Target, a bacterial DUF1579 domain-containing protein: MTLHSAPAAPVGTPSDFDFLIGRWRVEHHRLQTRLAGASDWQVFAGHCEARPLLGGFGNVDDNHLELPAGPYRAVSLRSFDPHTRQWSIWWLDGRQPSQLDVPVRGGFAGDEGLFFAEDRLDGRAIRVRFRWLPRDPGGPLWEQAFSADGGQSWETNWRMRFLRLDGSDPIDGG

Starting design, a 65-residue minibinder: KRILRNPDQVAEQEDGEFRLALADESAADAVVIPFENEIAEAELSDRGNLYVIDSDGRLYVYIAE

Structure prediction before any mutation:
């Protein structure tokens, strides 16, 4: 391997999620049976609106998930720490409004962001990974994956494809 | 002692360093990336980016060419 380096340095900025600000149609693919090698994907639509918070050091989105078994609402909250140069991301499922998920933490490198947490699934220790691809063909893409082996292998179990609704734009500096 | 893989690359942590190499090359051809703090989290993406969070919570990214 020949690598001529970009240095490994903290690179995050508060503008890393500017691509997400605005209104979106969201196309969901979600695996129903997780960590079992299944292929029982559920496909459903949604939409969301993301807005800046914390003077540009954070944002929130408000999601409508049009799940066939019953539509519901959920919220993502994102916050940038300028000292560590990483983001934290929380998810609140409106069907369980007192149960905030553990945050994932990480950041972006160019056109890819990875974010991680330790969690449990049915008592089993897992690792959670979010992946953001802001400039993926066909619009921004988000993925969630779980690992039951300490990050050695990952099973993607949720994808969101974002298609910008007319009239919404990223924040232009501020 | 982490070992991270994607189809094309292997990144191996030993002590305070990551060694990043193509999957079919020897460790002697690896690029060595030193870190001053303990490594708390690490991941190697399918695009060849190595993400590291150190014990102070700082995020580092090494971007393969």
């Amino acid at each position: 391997m020949t690598l001529h380096s970009a240095p490994a340095a903290p690179v995050g900025t508060p503008s890393d999620f500017d691509f997400l600000i605005g209104r979106w149609r969201v196309e969901h693919h979600r695996l129903q049976t997780r960590l079992a090698g299944a292929s029982d994907w559920q496909v459903f639509a949604g939409h969301c609106e993301a807005r800046p918070l914390l003077g540009g050091f954070g944002n929130v989105d408000d999601n409508h998930l049009e799940l066939p078994a019953g539509p519901y609402r959920a919220v993502s909250l994102r916050s940038f720490d300028p000292h560590t140069r990483q983001w934290s991301i929380w998810w609140l499922d409106g069907r369980q409004p007192s149960q905030l998920d553990v945050p994932v933490r990480g950041g972006f490198a160019g056109d890819e962001g990875l974010f991680f947490a330790e969690d449990r699934l049915d008592g089993r220790a897992i690792r959670v990974r979010f992946r953001w691809l802001p400039r993926d063909p066909g619009g921004p893409l988000w993925e969630q994956a779980f690992s039951a082996d300490g990050g050695q292998s990952w099973e993607t179990n949720w994808r969101m494809r974002f298609l910008r609704l007319d009239g919404s734009d990223p924040i232009d500096g501020g | 002692k982490r070992i991270l893989r994607n189809p094309d690359q292997v990144a191996e942590q030993e002590d305070g360093e990551f060694r990043l190499a193509l999957a079919d090359e020897s460790a002697a051809d690896a690029v060595v990336i030193p870190f001053e703090n303990e490594i708390a989290e690490a991941e190697l993406s399918d695009r060849g980016n190595l993400y590291v969070i150190d014990s102070d919570g700082r995020l580092y990214v090494y971007i393969a060419e």

The site has two parts. One is the target's N-terminal tail, M1 to V11. The other is a surface of strands and adjoining loops that includes H83 to Q86, G106 to L114, F116, R127, R131 and L133. All structures and outcomes here are model predictions, and experiments might show different effects on binding.

## Design 1: position 60

The first substitution is Y to W at position 60, in binder strand 7. The starting design has no reliable placement on the target, so Y60 has no contacts to assign. In the prediction, the design comes out about level with its parent, meaning the best design so far. The larger ring leaves the placement unsettled and is not kept.

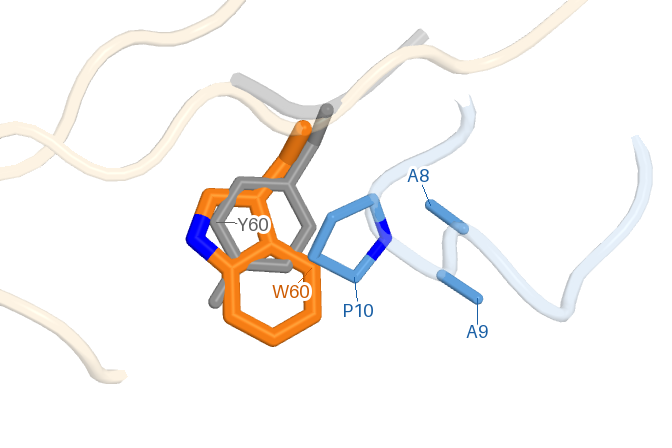
Y to W at binder position 60, with the old side chain in gray, the new one in orange and target A8, A9 and P10 in blue. Only one of the repeated predictions is pictured each time, with dashes for its possible hydrogen bonds; a bond that most other predictions lack is treated as absent in the text.

## Design 2: positions 29 and 43

Two acidic residues, neither with a defined target partner, change together: D to G at position 29, in a loop, and E to K at position 43, in strand 5. The pair is predicted to destabilize the complex and is dropped. The binder still finds no clear pose, so contacts cannot tell us whether the flexible glycine or the reversed charge is responsible.

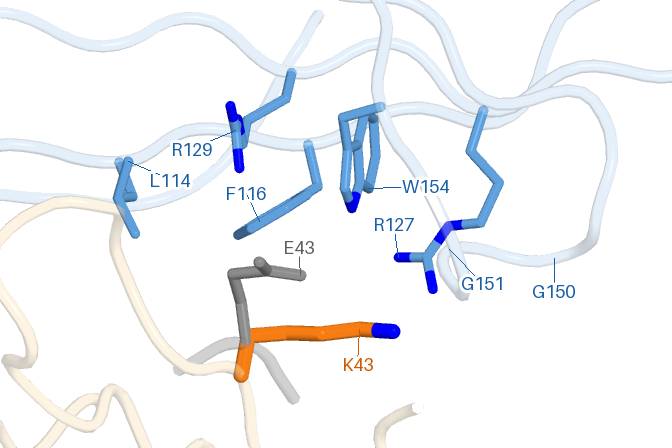
E to K at binder position 43, shown with target L114, F116, R127, R129 and W154.

## Design 3: position 63

Next is I to P at position 63, in the C-terminal loop of the still unplaced binder. Predicted stability is essentially unchanged. Proline restricts the backbone, but no definite interface emerges, and I63 stays.

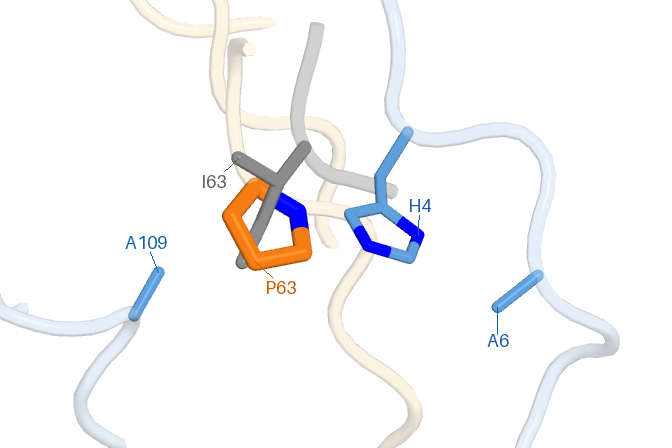
I to P at binder position 63, shown with target H4, A6 and A109.

## Design 4: position 43

Strand 5 now changes alone, with E to V at position 43, again from a parent without defined contacts. This design comes out behind in the prediction, and its placement remains uncertain. Valine generally suits strands, so the loss may reflect a use for the glutamate's charge, which design 2 also removes. E43 is retained.

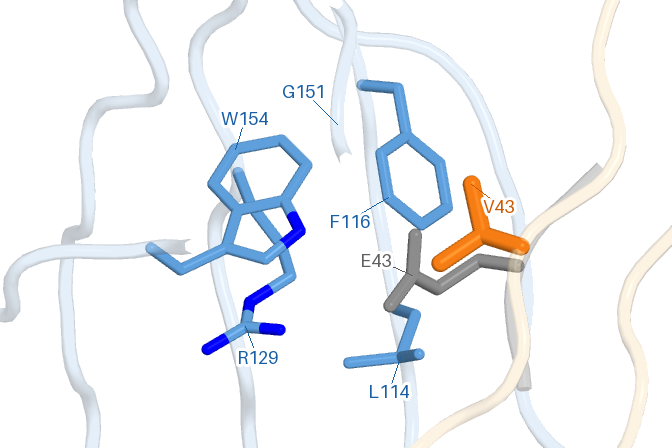
E to V at binder position 43, shown with target L114, F116, R129 and W154.

## Design 5: position 22

L to R at position 22, in strand 3, puts a charge in place of a hydrophobic side chain with no established partner. The prediction is about even with the parent. Arginine does not settle the binder on the target, and the parent stands.

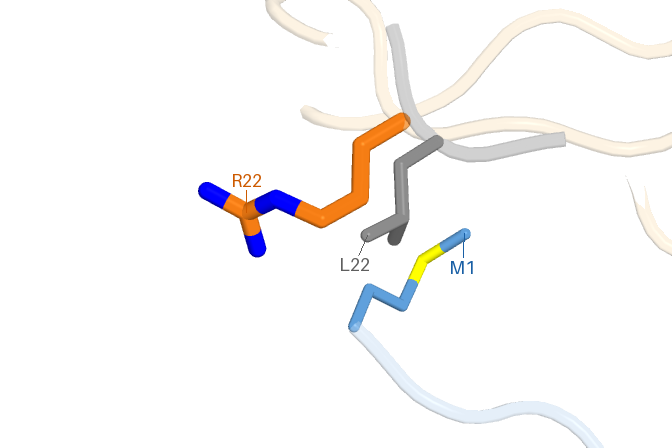
L to R at binder position 22, shown with target M1.

## Design 6: position 21

Next door in strand 3, A to F at position 21 replaces a methyl group, also without assigned contacts, with an aromatic side chain. The complex is predicted to be about as stable as before. Added hydrophobic surface here yields no dependable pose, so A21 remains.

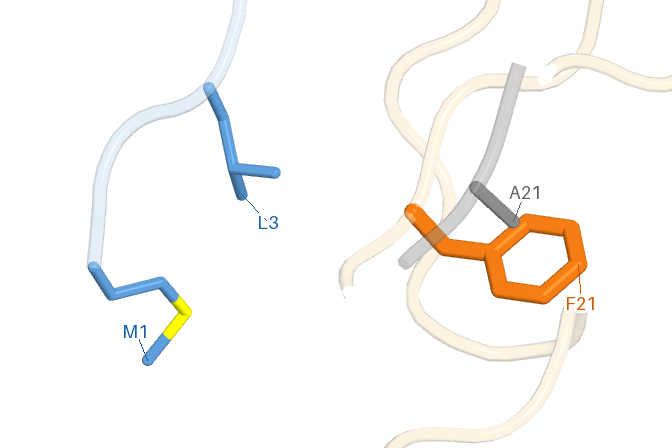
A to F at binder position 21, shown with target M1 and L3.

## Design 7: position 9

In strand 2, Q to F at position 9 exchanges a polar residue with no known target neighbors for a nonpolar one. The design comes out neither ahead nor behind in the prediction. Its placement is unresolved, and the starting design is still the parent.

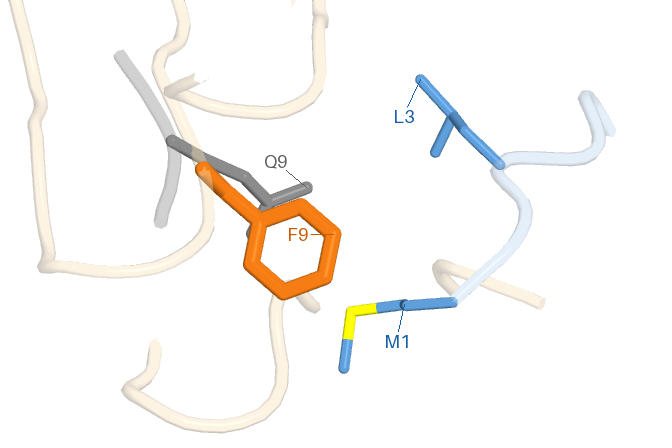
Q to F at binder position 9, shown with target M1 and L3.

## Design 8: positions 22 and 58

This design combines L to P at position 22, in strand 3, with R to I at position 58, in strand 7. Neither old residue has defined contacts. Together the substitutions are predicted to stabilize the complex, and both are carried forward.

The binder now has a discernible pose, with its P22 resting against target M1 and its I58 grazing target H83 and T84. Proline may favor a shape that meets the tail, or removing arginine may ease the approach to the region around target R85. Neither substitution is tested alone, so the credit belongs to the pair.

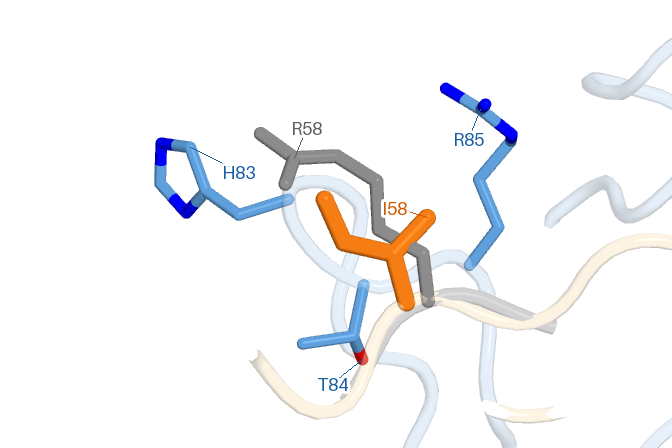
R to I at binder position 58, shown with target H83, T84 and R85.

## Design 9: position 41

E to Q at position 41 neutralizes a strand 5 residue that forms a salt bridge with target R127 but also lies near the negatively charged target E118. The design comes out ahead in the prediction and becomes the parent. Q41 makes only light contact with target F116. Relief of the repulsion probably outweighs the lost salt bridge, a reminder to judge a charge by all its neighbors.

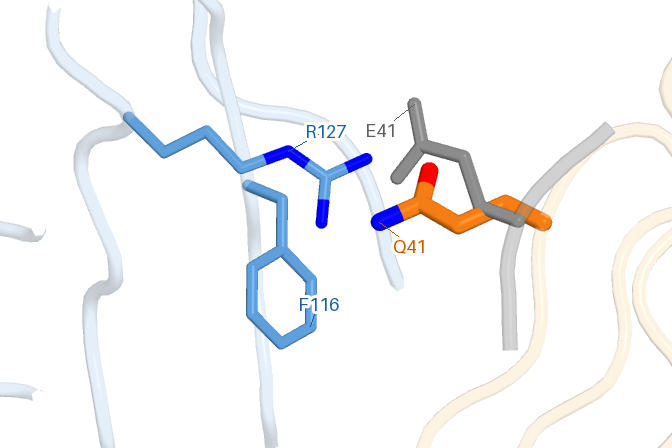
E to Q at binder position 41, shown with target F116 and R127.

## Design 10: position 61

V to P at position 61 alters a strand 7 residue that sits against target A109. The substitution is predicted to destabilize the complex and is set aside.

P61 still touches A109, but binder L59 loses its backbone hydrogen bond with target T84, and binder I53 and L59 no longer pack against target Q86. Binder E43 gains contact with target W154, while binder D46 comes near the like charge of target E112. Proline lacks a backbone NH and fits strands poorly, so it may distort this edge of the binder.

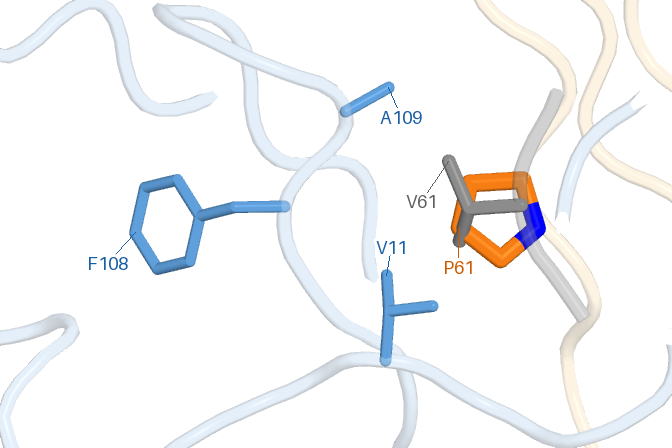
V to P at binder position 61, shown with target V11, F108 and A109.

## Design 11: position 59

Also in strand 7 is L to V at position 59. The leucine lies against target Q86, and its backbone hydrogen-bonds to that of target T84. In the prediction this design falls behind, so L59 stays.

V59 instead makes a backbone hydrogen bond to target Q86 and touches target R105 and G106. Binder Y51 loses target A109, binder I53 loses Q86, and binder E43 switches its salt bridge from target R127 to R129. The shorter, beta-branched side chain seems to draw the interface into a less favorable arrangement.

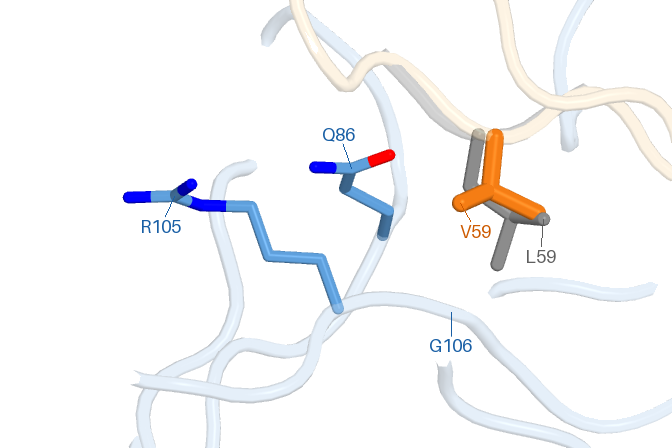
L to V at binder position 59, with the old binder laid onto the new pose beside target Q86, R105 and G106.

## Design 12: position 51

Y to W at position 51 enlarges a ring in strand 6. The tyrosine contacts target A109 and L114 and hydrogen-bonds to the backbone and side chain of target E112. The design comes out far behind in the prediction and is discarded.

W51 spreads across target G107 to A109 and E112 to L114, but without the hydrogen bonds to E112. Binder N49 also loses target A109, and binder I53 loses target Q86. Broader packing apparently cannot replace a well-placed hydroxyl.

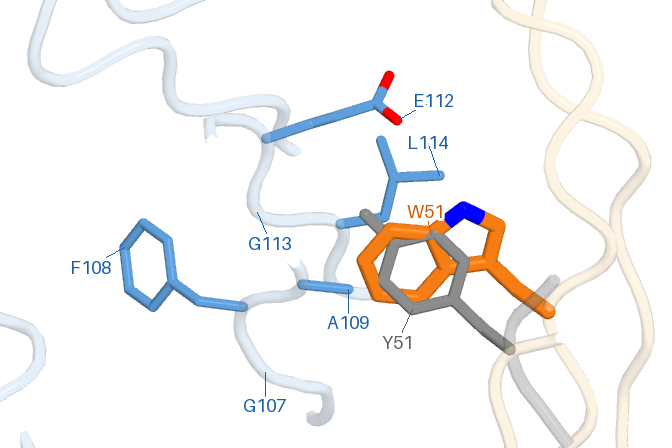
Y to W at binder position 51, shown with target G107 to A109 and E112 to L114.

## Design 13: position 65

E to Q at position 65 changes the binder's last residue, which leans on target H4. This is predicted to stabilize the complex, giving a new parent. Q65 forms a main-chain hydrogen bond with target L3 and packs against L3 and S5. A neutral side chain may be easier to lay along this largely uncharged tail, letting the backbones pair.

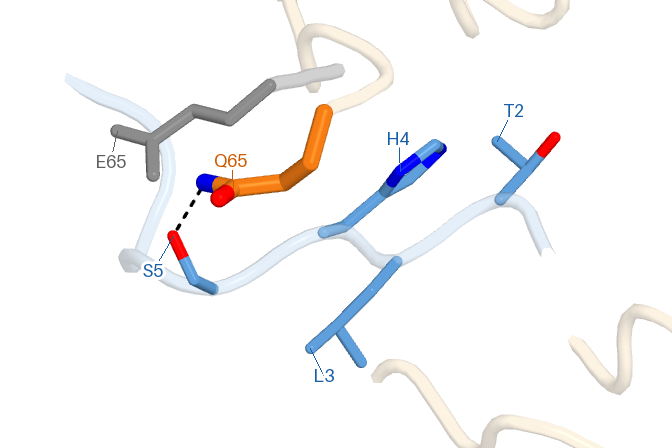
E to Q at binder position 65, shown with target T2, L3, H4 and S5.

## Design 14: positions 9 and 57

Here Q to T at position 9, in strand 2, accompanies G to Q at position 57, in strand 7. Binder Q9 has no persistent target contact, while the G57 backbone hydrogen-bonds to target Q86. The prediction puts the pair behind the parent, and neither is kept.

T9 likewise has no lasting partner, and Q57 preserves the bond to Q86. Binder L44, L50 and Q65 even gain contacts with the target's tail, so the contacts do not explain the loss. Position 57 may need glycine's backbone freedom, but the two effects cannot be separated.

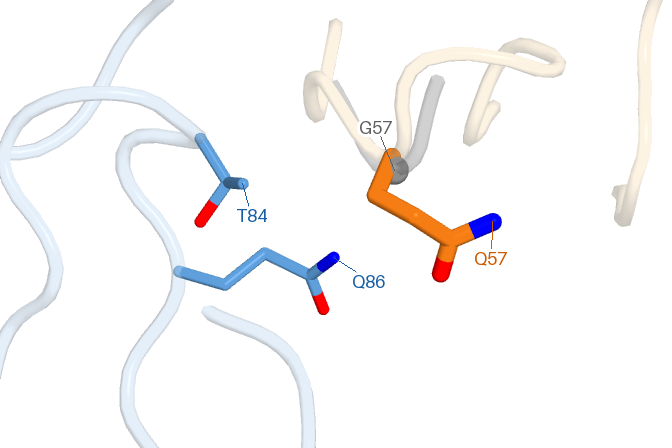
G to Q at binder position 57, shown with target T84 and Q86.

## Design 15: position 60

Y to F at position 60 removes the hydroxyl from a strand 7 residue that has no consistent contact with the target. The substitution is predicted to stabilize the complex greatly and is carried forward.

The pose shifts, and F60 lies against target A8, A9 and P10. Binder D29 and A30 gain hydrogen bonds to the backbone at the start of the tail, although binder V31 loses target L3. A wholly nonpolar ring probably suits this alanine and proline patch because there is no hydroxyl to strip of water. Tryptophan brings no such gain in design 1, but it is bulkier, has a polar NH and is tested there in an unplaced parent.

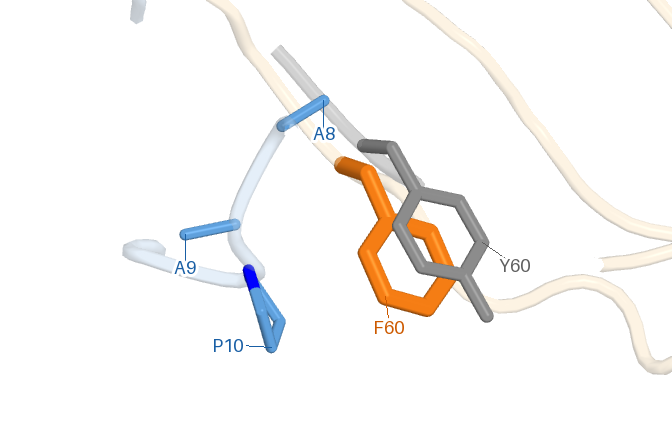
Y to F at binder position 60, shown with target A8, A9 and P10.

## Design 16: position 51

Y to W at position 51 returns, now in a parent carrying Q65 and F60. Y51 still touches target A109 and L114 and hydrogen-bonds to target E112. Again the change is predicted to destabilize the complex severely, and tyrosine stays.

W51 packs broadly and finds a hydrogen bond to the backbone of target G107, but has none to E112. The pairing with the tail also slips, with binder A30 moving from target M1 and L3 to H4. A large loss in two different parents strengthens the inference that tyrosine's size and its bonds to E112 matter.

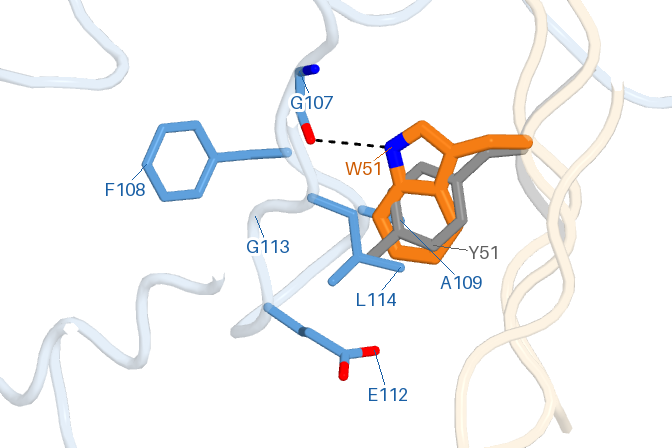
Y to W at binder position 51, shown with target G107, A109, E112, G113 and L114.

## Design 17: position 47

R to G at position 47 removes a loop side chain that lies against target E112 and L133, close to the like charge of target R131. The design lands far behind in the prediction and is not kept. The binder can no longer be placed reliably. Any relief of repulsion is presumably outweighed by lost packing, a more flexible loop, or both.

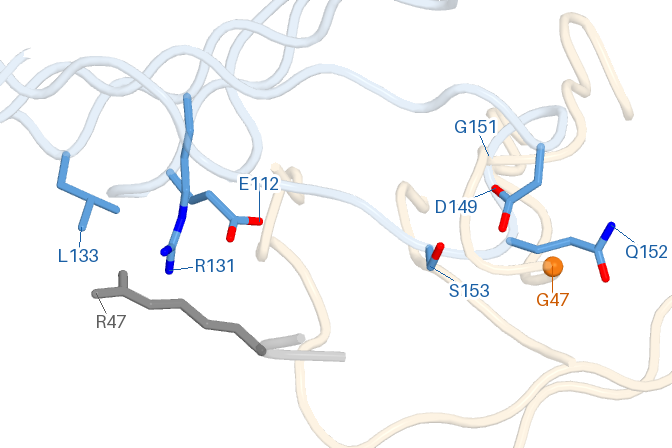
R to G at binder position 47, with the variant laid onto the earlier design's pose beside target E112, R131 and L133.

## What this target wants

The best design overall is design 15: KRILRNPDQVAEQEDGEFRLAPADESAADAVVIPFENEIAQAELSDRGNLYVIDSDGILFVYIAQ

It carries L to P at position 22, E to Q at position 41, R to I at position 58, Y to F at position 60 and E to Q at position 65. It comes out far ahead of the start in the prediction, with a confidently modelled interface.

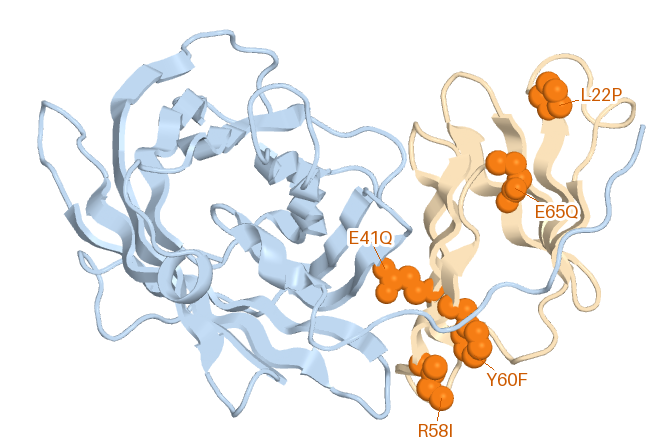
The whole final complex, with the target pale blue, the binder pale orange and the side chains that differ from the start as orange spheres.

The predictions favor a binder that holds the target's tail and its strand surface together. The tail is held largely by backbone pairing, through binder A28, A30, V32, P34 and V61, with phenylalanine at position 60 covering target A8 to P10. Binder P22, Q41 and Q65 arrive in favorable designs but are not among the final contacts.

On the strand surface, the predictions favor tyrosine at position 51, which packs against target A109 and L114 and joins binder S45 and N49 in hydrogen-bonding to target E112. They also favor leucine at 59 against target Q86, arginine at 47 against target E112 and L133, glutamate at 43 paired with target R127, and neutral glutamine at 41. Binder I58 and G57 meet target T84 and Q86, though their individual contributions are untested.

The changes the predictions disfavor are tryptophan at 51 and glycine at 47 most of all, then proline at 61, valine at 59 and loss of the glutamate at 43.